Researcher: The target is the co-chaperonin GroES from Peptoniphilaceae, possibly just one domain of it, and the binder is an 86-residue minibinder.

Target sequence: MNLKPLEDKLVIKKIEKEETTKSGIVLPSSAKEESNMAEVIAIGKGILDDEKKKDEIQVGDKIIFSKYAGSELEVEDEKFTIIKFSDILAVIK

Starting binder: SNKKISLKELIREIEEAFRELEEIGKKDPEFKKAVKFAIKRSKERLKEILSGGYSEEETRKRIKQILEDAELVVKILEEIEKEEQQ

In silico complex, binder last:
Amino acid sequence: MNLKPLEDKLVIKKIEKEETTKSGIVLPSSAKEESNMAEVIAIGKGILDDEKKKDEIQVGDKIIFSKYAGSELEVEDEKFTIIKFSDILAVIK
Amino acid sequence: SNKKISLKELIREIEEAFRELEEIGKKDPEFKKAVKFAIKRSKERLKEILSGGYSEEETRKRIKQILEDAELVVKILEEIEKEEQQ
């Protein structure tokens, strides 16, 4: 799989948290707390060519991203999210 | 009252979130770079919104989103910090 996001976009994979009650009941998706953490899968050329941005983010980094951002896509039965570099709130290395 | 939060109050709350982020970075050097990035990003977004020519209502809405995002970063980093200390 070779995802090459255009311009200043990134492909990320959200890190999901399972939420259960103490009695082990799995909460429905509408009641789950959203995860805004993700792993960076691919980085757009506009970021890699930008002198100020290229050193701030690497494939494999964990990030916190804006809950108002992202377009979902599915490749080979895996779900990914496309965001802009500007949607990254924090990089955890 | 139940009136909208003023733009001035929203910015003040964002600045308070920045202070919380700075405290996290001081207490846990592991997060210092993440905190610096988060504050820099939020300031860049704020500057762009204020110079972007949006209506007053759209400006308020976008700035409120910055506040919510900053509070989310604080929440997540504090949660990680708590888990590491247990």

What is the site like?

Modeller: Target strands supply the hydrophobic M37, I64, L89, A90, V91 and I92. Around them lie loop residues, including N36, S66, K67 and Y68, and helical ones, including E56, F85 and S86. The binder meets them with helices 2 and 3. All structures here are models, so every effect on binding is a prediction, not a measurement.

Researcher: Take A38L with R41L, on helix 2. Binder A38 grazes target L89 and A90, while R41 rests on target F85 and hydrogen-bonds to the backbone of I88.

Modeller: The calculation strongly disfavors this mutant, so the starting design remains the template, our running best. No reliable binding pose emerges. Leucine may crowd the space at 38, and at 41 it cannot make that hydrogen bond, but the effects can't be separated.

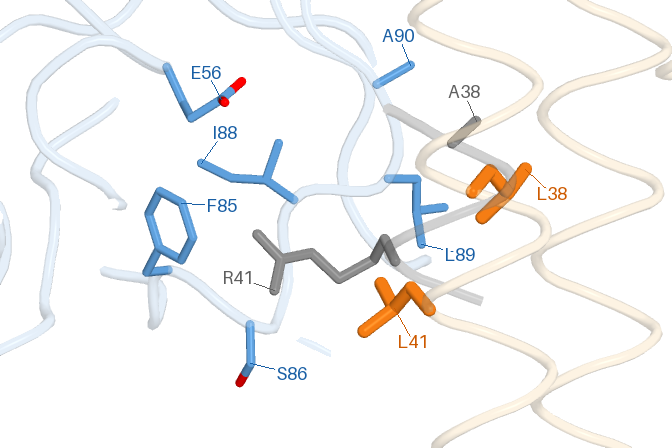
Binder edits R41L and A38L near target F85, I88, L89 and A90, with old side chains gray, new ones orange and target residues blue. The close-ups each come from a single predicted structure, whose polar contacts are dashed; the discussion ignores those that don't recur across predictions.

Researcher: What about F18N on helix 1 and I63M on helix 3? Neither old residue keeps in contact with the target.

Modeller: The pair is expected to enhance affinity, and both edits enter the template. The new residues also stay clear of the target, so contacts don't explain the gain.

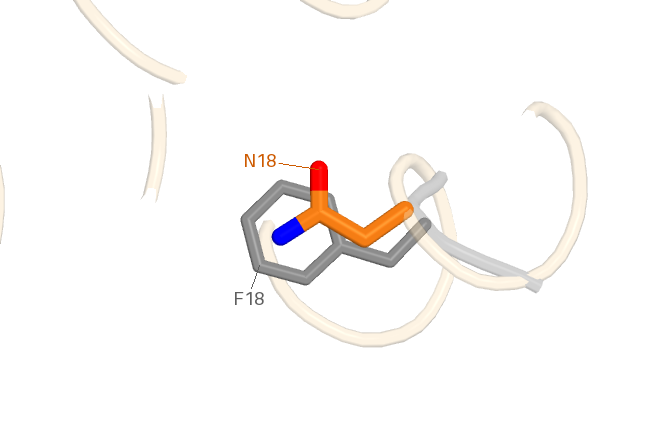
F18N, with the old binder laid onto the new pose and no target residue near enough to draw.

Researcher: And R41M with Q65H? In this template, binder R41 hydrogen-bonds to the backbone of target F85 and I88 and touches S86. Binder Q65, on helix 3, leans on target Y68.

Modeller: Predicted affinity is about the same, and neither edit is kept. M41 lies against target F85 and S86, and H65 still meets Y68. Methionine's flexible, nonpolar chain may make up for the lost hydrogen bonds.

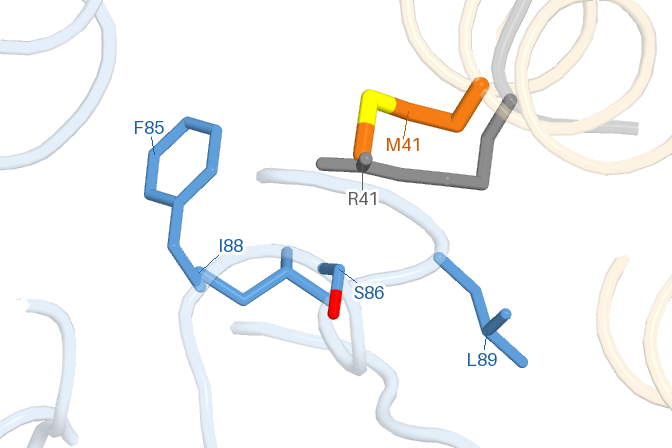
R41M beside target F85, S86, I88 and L89.

Researcher: Suppose we make A38R and E83N. Binder A38 just reaches target L89 and A90, and E83, on helix 3, brushes target L27.

Modeller: That is expected to reduce affinity sharply, so the template stands. The mutant has no dependable placement on the target. Both poorly placed mutants so far enlarge residue 38, which suggests little room there, though E83N could contribute.

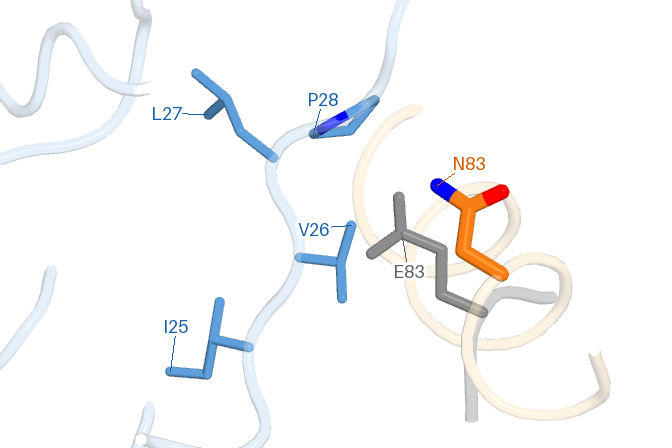
E83N near target I25, V26, L27 and P28.

Researcher: How does F37L with E79H fare? Binder F37, on helix 2, nestles among target E56, F85, I88, L89, A90 and V91. E79, on helix 3, skims target P28.

Modeller: It is heavily disfavored by the calculation and is dropped. L37 retains only target A90, and H79 grazes L27. Binder A38 gains a backbone-to-backbone hydrogen bond with target L89, which isn't enough. Leucine probably cannot fill the largely hydrophobic hollow that the ring occupies, although the edit isn't tested alone.

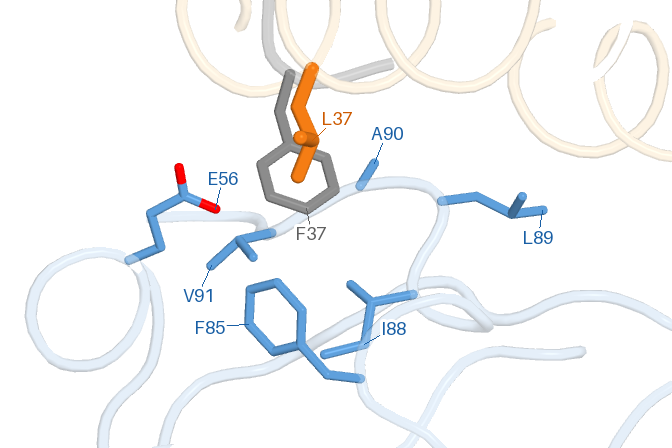
F37L among target E56, F85, I88, L89, A90 and V91.

Researcher: On helix 3, L72 touches target N36 and I80 touches target M37. What do L72Y and I80M do?

Modeller: Together they are expected to reduce affinity, and neither is adopted. Y72 reaches target A31, N36 and I64, while M80 moves to I25 and I92. The pose shifts, and binder D69 loses its hydrogen bond and packing with target S66. The new contacts seem to come at the expense of an existing polar one.

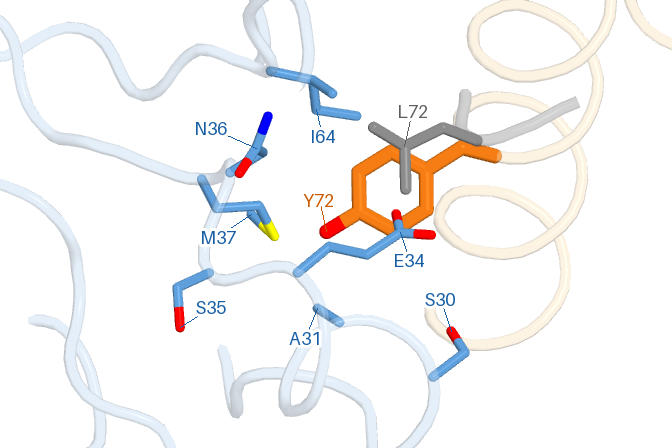
L72Y near target A31, N36, M37 and I64.

Researcher: Consider K40R, R41M, Q65E and E84L together. Binder K40, on helix 2, forms a salt bridge with target E56. R41 bonds to the target backbone at F85 and I88, Q65 touches target Y68, and E84 has no lasting contact.

Modeller: The calculation favors this mutant, and it becomes the template. R40 keeps the salt bridge, M41 settles on target F85 and S86, E65 stays against Y68, and L84 makes no regular contact. Binder E68 now also touches target Y68, while binder L77 loosens from target I92. Fuller coverage of the tyrosine may help, but no single edit can take the credit.

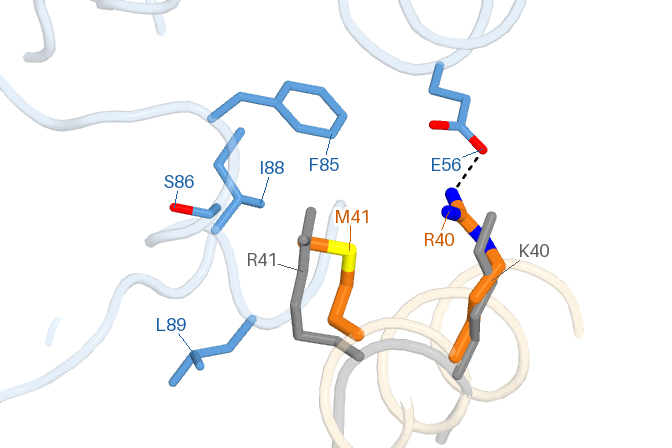
R41M and K40R beside target E56, F85, S86 and I88.

Researcher: What of A38L, E68I, D69H and V73W? Binder A38 is at the edge of target L89 and A90. On helix 3, E68 hydrogen-bonds to target Y68, and V73 sits on target I64 and L89. Binder D69 bonds to target S66 and the K67 backbone, also touching Y68 and L89.

Modeller: Affinity is expected to fall steeply, so all are discarded. The prediction finds no convincing pose. The mutant removes two hydrogen-bonding carboxylates and puts bulk at two small positions facing the strands, and either change could be responsible.

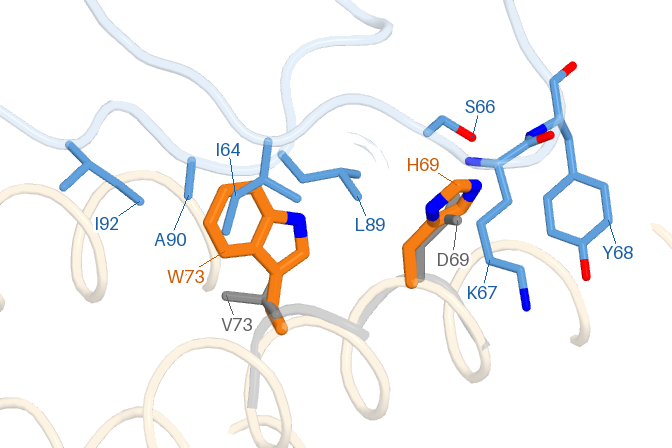
D69H and V73W laid onto the earlier design's pose, near target I64, S66, K67, Y68 and L89.

Researcher: Here are E68N, L72M, L77R and E79A, all on helix 3. Binder E68 bonds to and lies against target Y68, and L72 contacts target N36 and K67. L77 and E79 lightly touch target I92 and P28, respectively.

Modeller: This mutant is strongly disfavored by the calculation, and the template stays. Its position on the target is uncertain, so new contacts can't be read. Asparagine may be too short to reach target Y68, and arginine brings charge near the hydrophobic I92, but those are guesses.

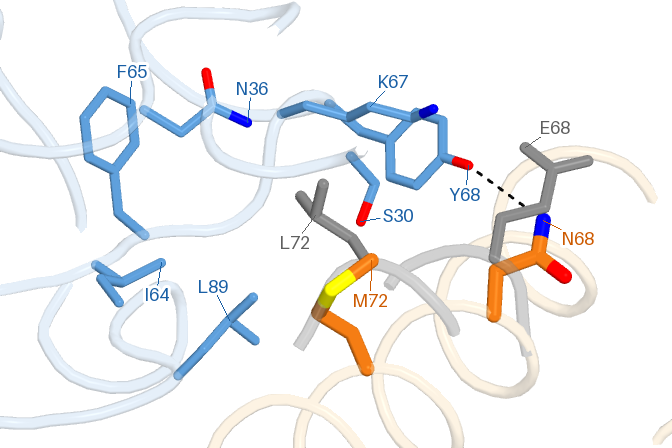
L72M and E68N near target N36, I64, K67 and Y68.

Researcher: And R40L with L72F? Binder R40 pairs with target E56, and L72 lies by target N36 and K67.

Modeller: They are expected to reduce affinity greatly and aren't carried forward. L40 has no persistent target contact, while F72 adds target I64 to the leucine's partners. The lost salt bridge is a likely cost, since leucine offers the glutamate no charge, though the ring may hurt too.

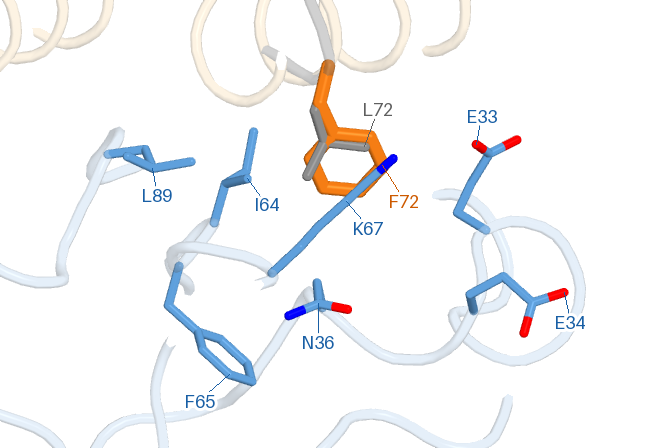
L72F near target N36, I64, F65 and K67.

Researcher: What happens with M41W and I76F? Binder M41 rests on target F85 and S86, and I76, on helix 3, covers target M37 and I64.

Modeller: The calculation sees little difference, so the template is unchanged. W41 hydrogen-bonds to the backbone of target S86 and touches L89. F76 adds target N36 to its contacts, and binder E68 gains a salt bridge with target K67. Both positions appear to have room for a ring, without a net benefit.

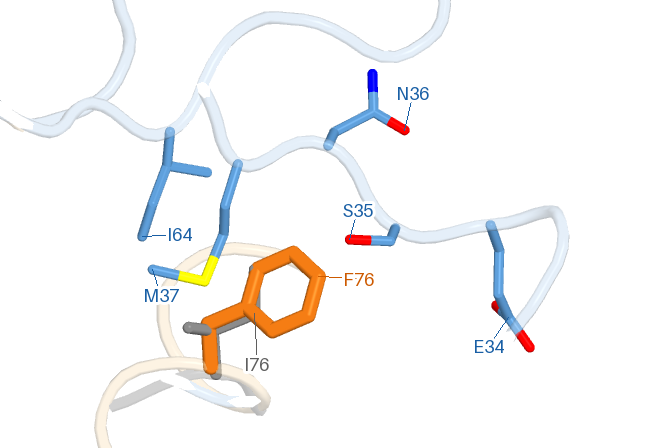
I76F beside target N36, M37 and I64.

Researcher: Try A34L with I76N. Binder A34, on helix 2, only skirts target A90 and V91, and I76 sits against target M37 and I64.

Modeller: Affinity is expected to hold roughly level, and neither edit stays. L34 makes fuller contact with target A90, V91 and I92. N76 keeps target M37 and I64 and hydrogen-bonds to the S35 backbone, while binder E83 comes near the like-charged target E18. Position 76 seems tolerant, although gains and losses may be cancelling.

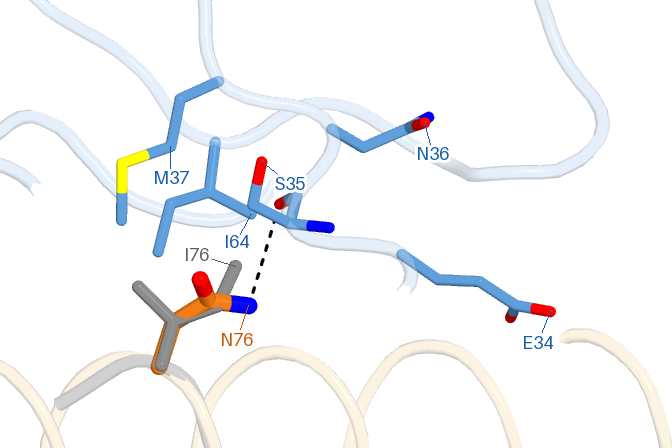
I76N beside target S35, M37 and I64.

Researcher: How about F31Y with L72F? Binder F31, on helix 2, brushes target I25, and L72 meets target N36 and K67.

Modeller: The pair is disfavored by the calculation and is set aside. Y31 presses more closely on target I25. F72 exchanges target K67 for I64, and binder V73 loses its contact with I64. Every mutant with a ring at 72 has done worse, perhaps because the ring disturbs how helix 3 sits, though each carries another edit.

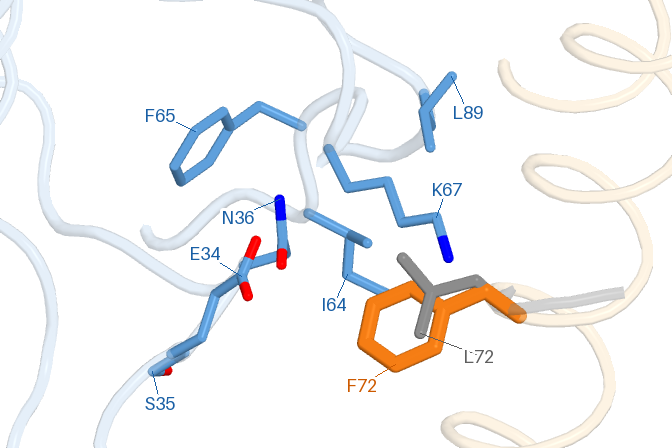
L72F near target N36, I64, K67 and L89.

Researcher: What do you predict for R40Y and E65D? Binder R40 has its salt bridge to target E56, and E65 leans on target Y68.

Modeller: A large reduction in affinity is expected, so we keep the template. Neither new residue stays in touch with the target. Binder E68 also loses its hydrogen bond and packing with target Y68, and D69 its bond to the K67 backbone. Tyrosine lacks the charge for target E56, and aspartate is probably too short for Y68, so both helices may lose a hold.

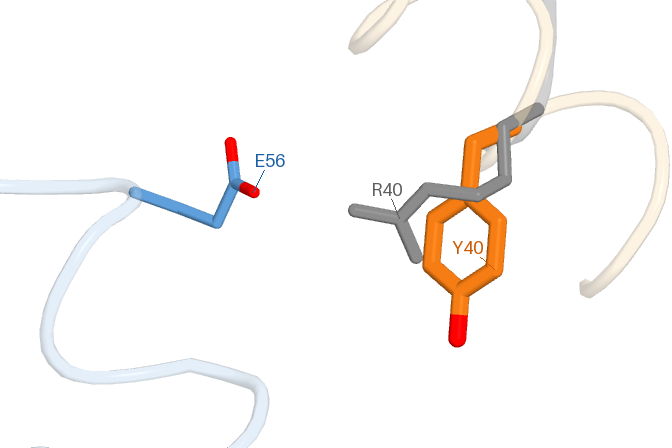
R40Y near target E56.

Researcher: And F31L with E65H? Binder F31 makes glancing contact with target I25, and E65 lies on target Y68.

Modeller: This mutant is expected to enhance affinity and takes over as the template. L31 still only grazes target I25, H65 stays against Y68, and binder R40 gains contact with target K52. Histidine's ring may suit the tyrosine, but it brought no net gain alongside R41M earlier, so the cause remains unclear.

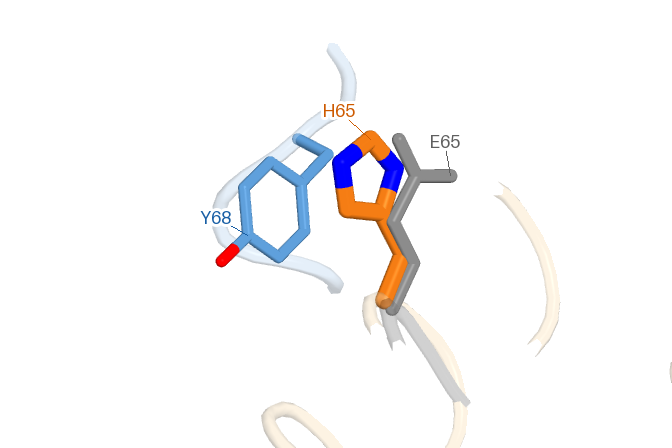
E65H beside target Y68.

Researcher: What about A38S with E71R? Binder A38 lightly meets target L89 and A90, while E71, on helix 3, has no stable target contact.

Modeller: The calculation is essentially indifferent, and the template is retained. S38 hydrogen-bonds to the backbone of target L89, and R71 stays off the target. Serine apparently fits where leucine and arginine may not, consistent with a tight space.

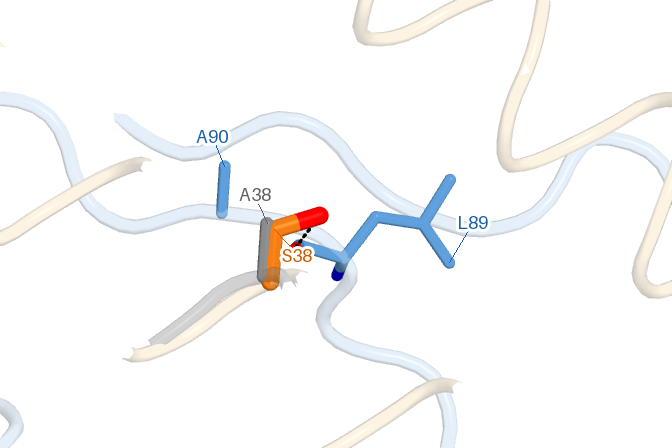
A38S beside target L89 and A90.

Researcher: Which design is best overall?

Modeller: The template carrying F18N, F31L, K40R, R41M, I63M, Q65H and E84L. The calculation favors it far above the start, and its predicted interface is confident.

Its sequence is: SNKKISLKELIREIEEANRELEEIGKKDPELKKAVKFAIRMSKERLKEILSGGYSEEETRKRMKHILEDAELVVKILEEIEKELQQ

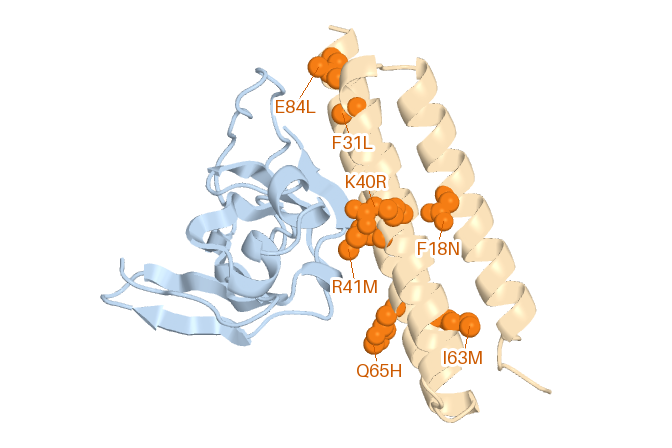
The whole final complex, with the target pale blue, the binder pale orange and side chains that differ from the start as orange spheres.

Researcher: So what does this target want from a binder?

Modeller: On helix 2, the predictions favor an aromatic F37 in the hollow around target F85 and I88 to V91, a small residue at 38, and a positive charge at 40 for target E56. Binder M41 covers target F85 and S86, though 41 accepts other large residues, and binder R45 hydrogen-bonds to the target backbone at S86 and I88.

On helix 3, they favor carboxylates at 68 and 69 to bond with the target's S66 to Y68 loop, and a side chain at 65 long enough to reach target Y68. Aliphatic binder residues L72, V73 and I76 cover target N36, I64, L89 and M37, with 76 open to substitution.

The predictions argue against bulk at 38, rings at 72, shrinking 37 or 65, and removing the charge at 40. Since every mutant combines edits, these preferences are inferences. Added contacts often bring no predicted gain, so preserving the existing ones comes first.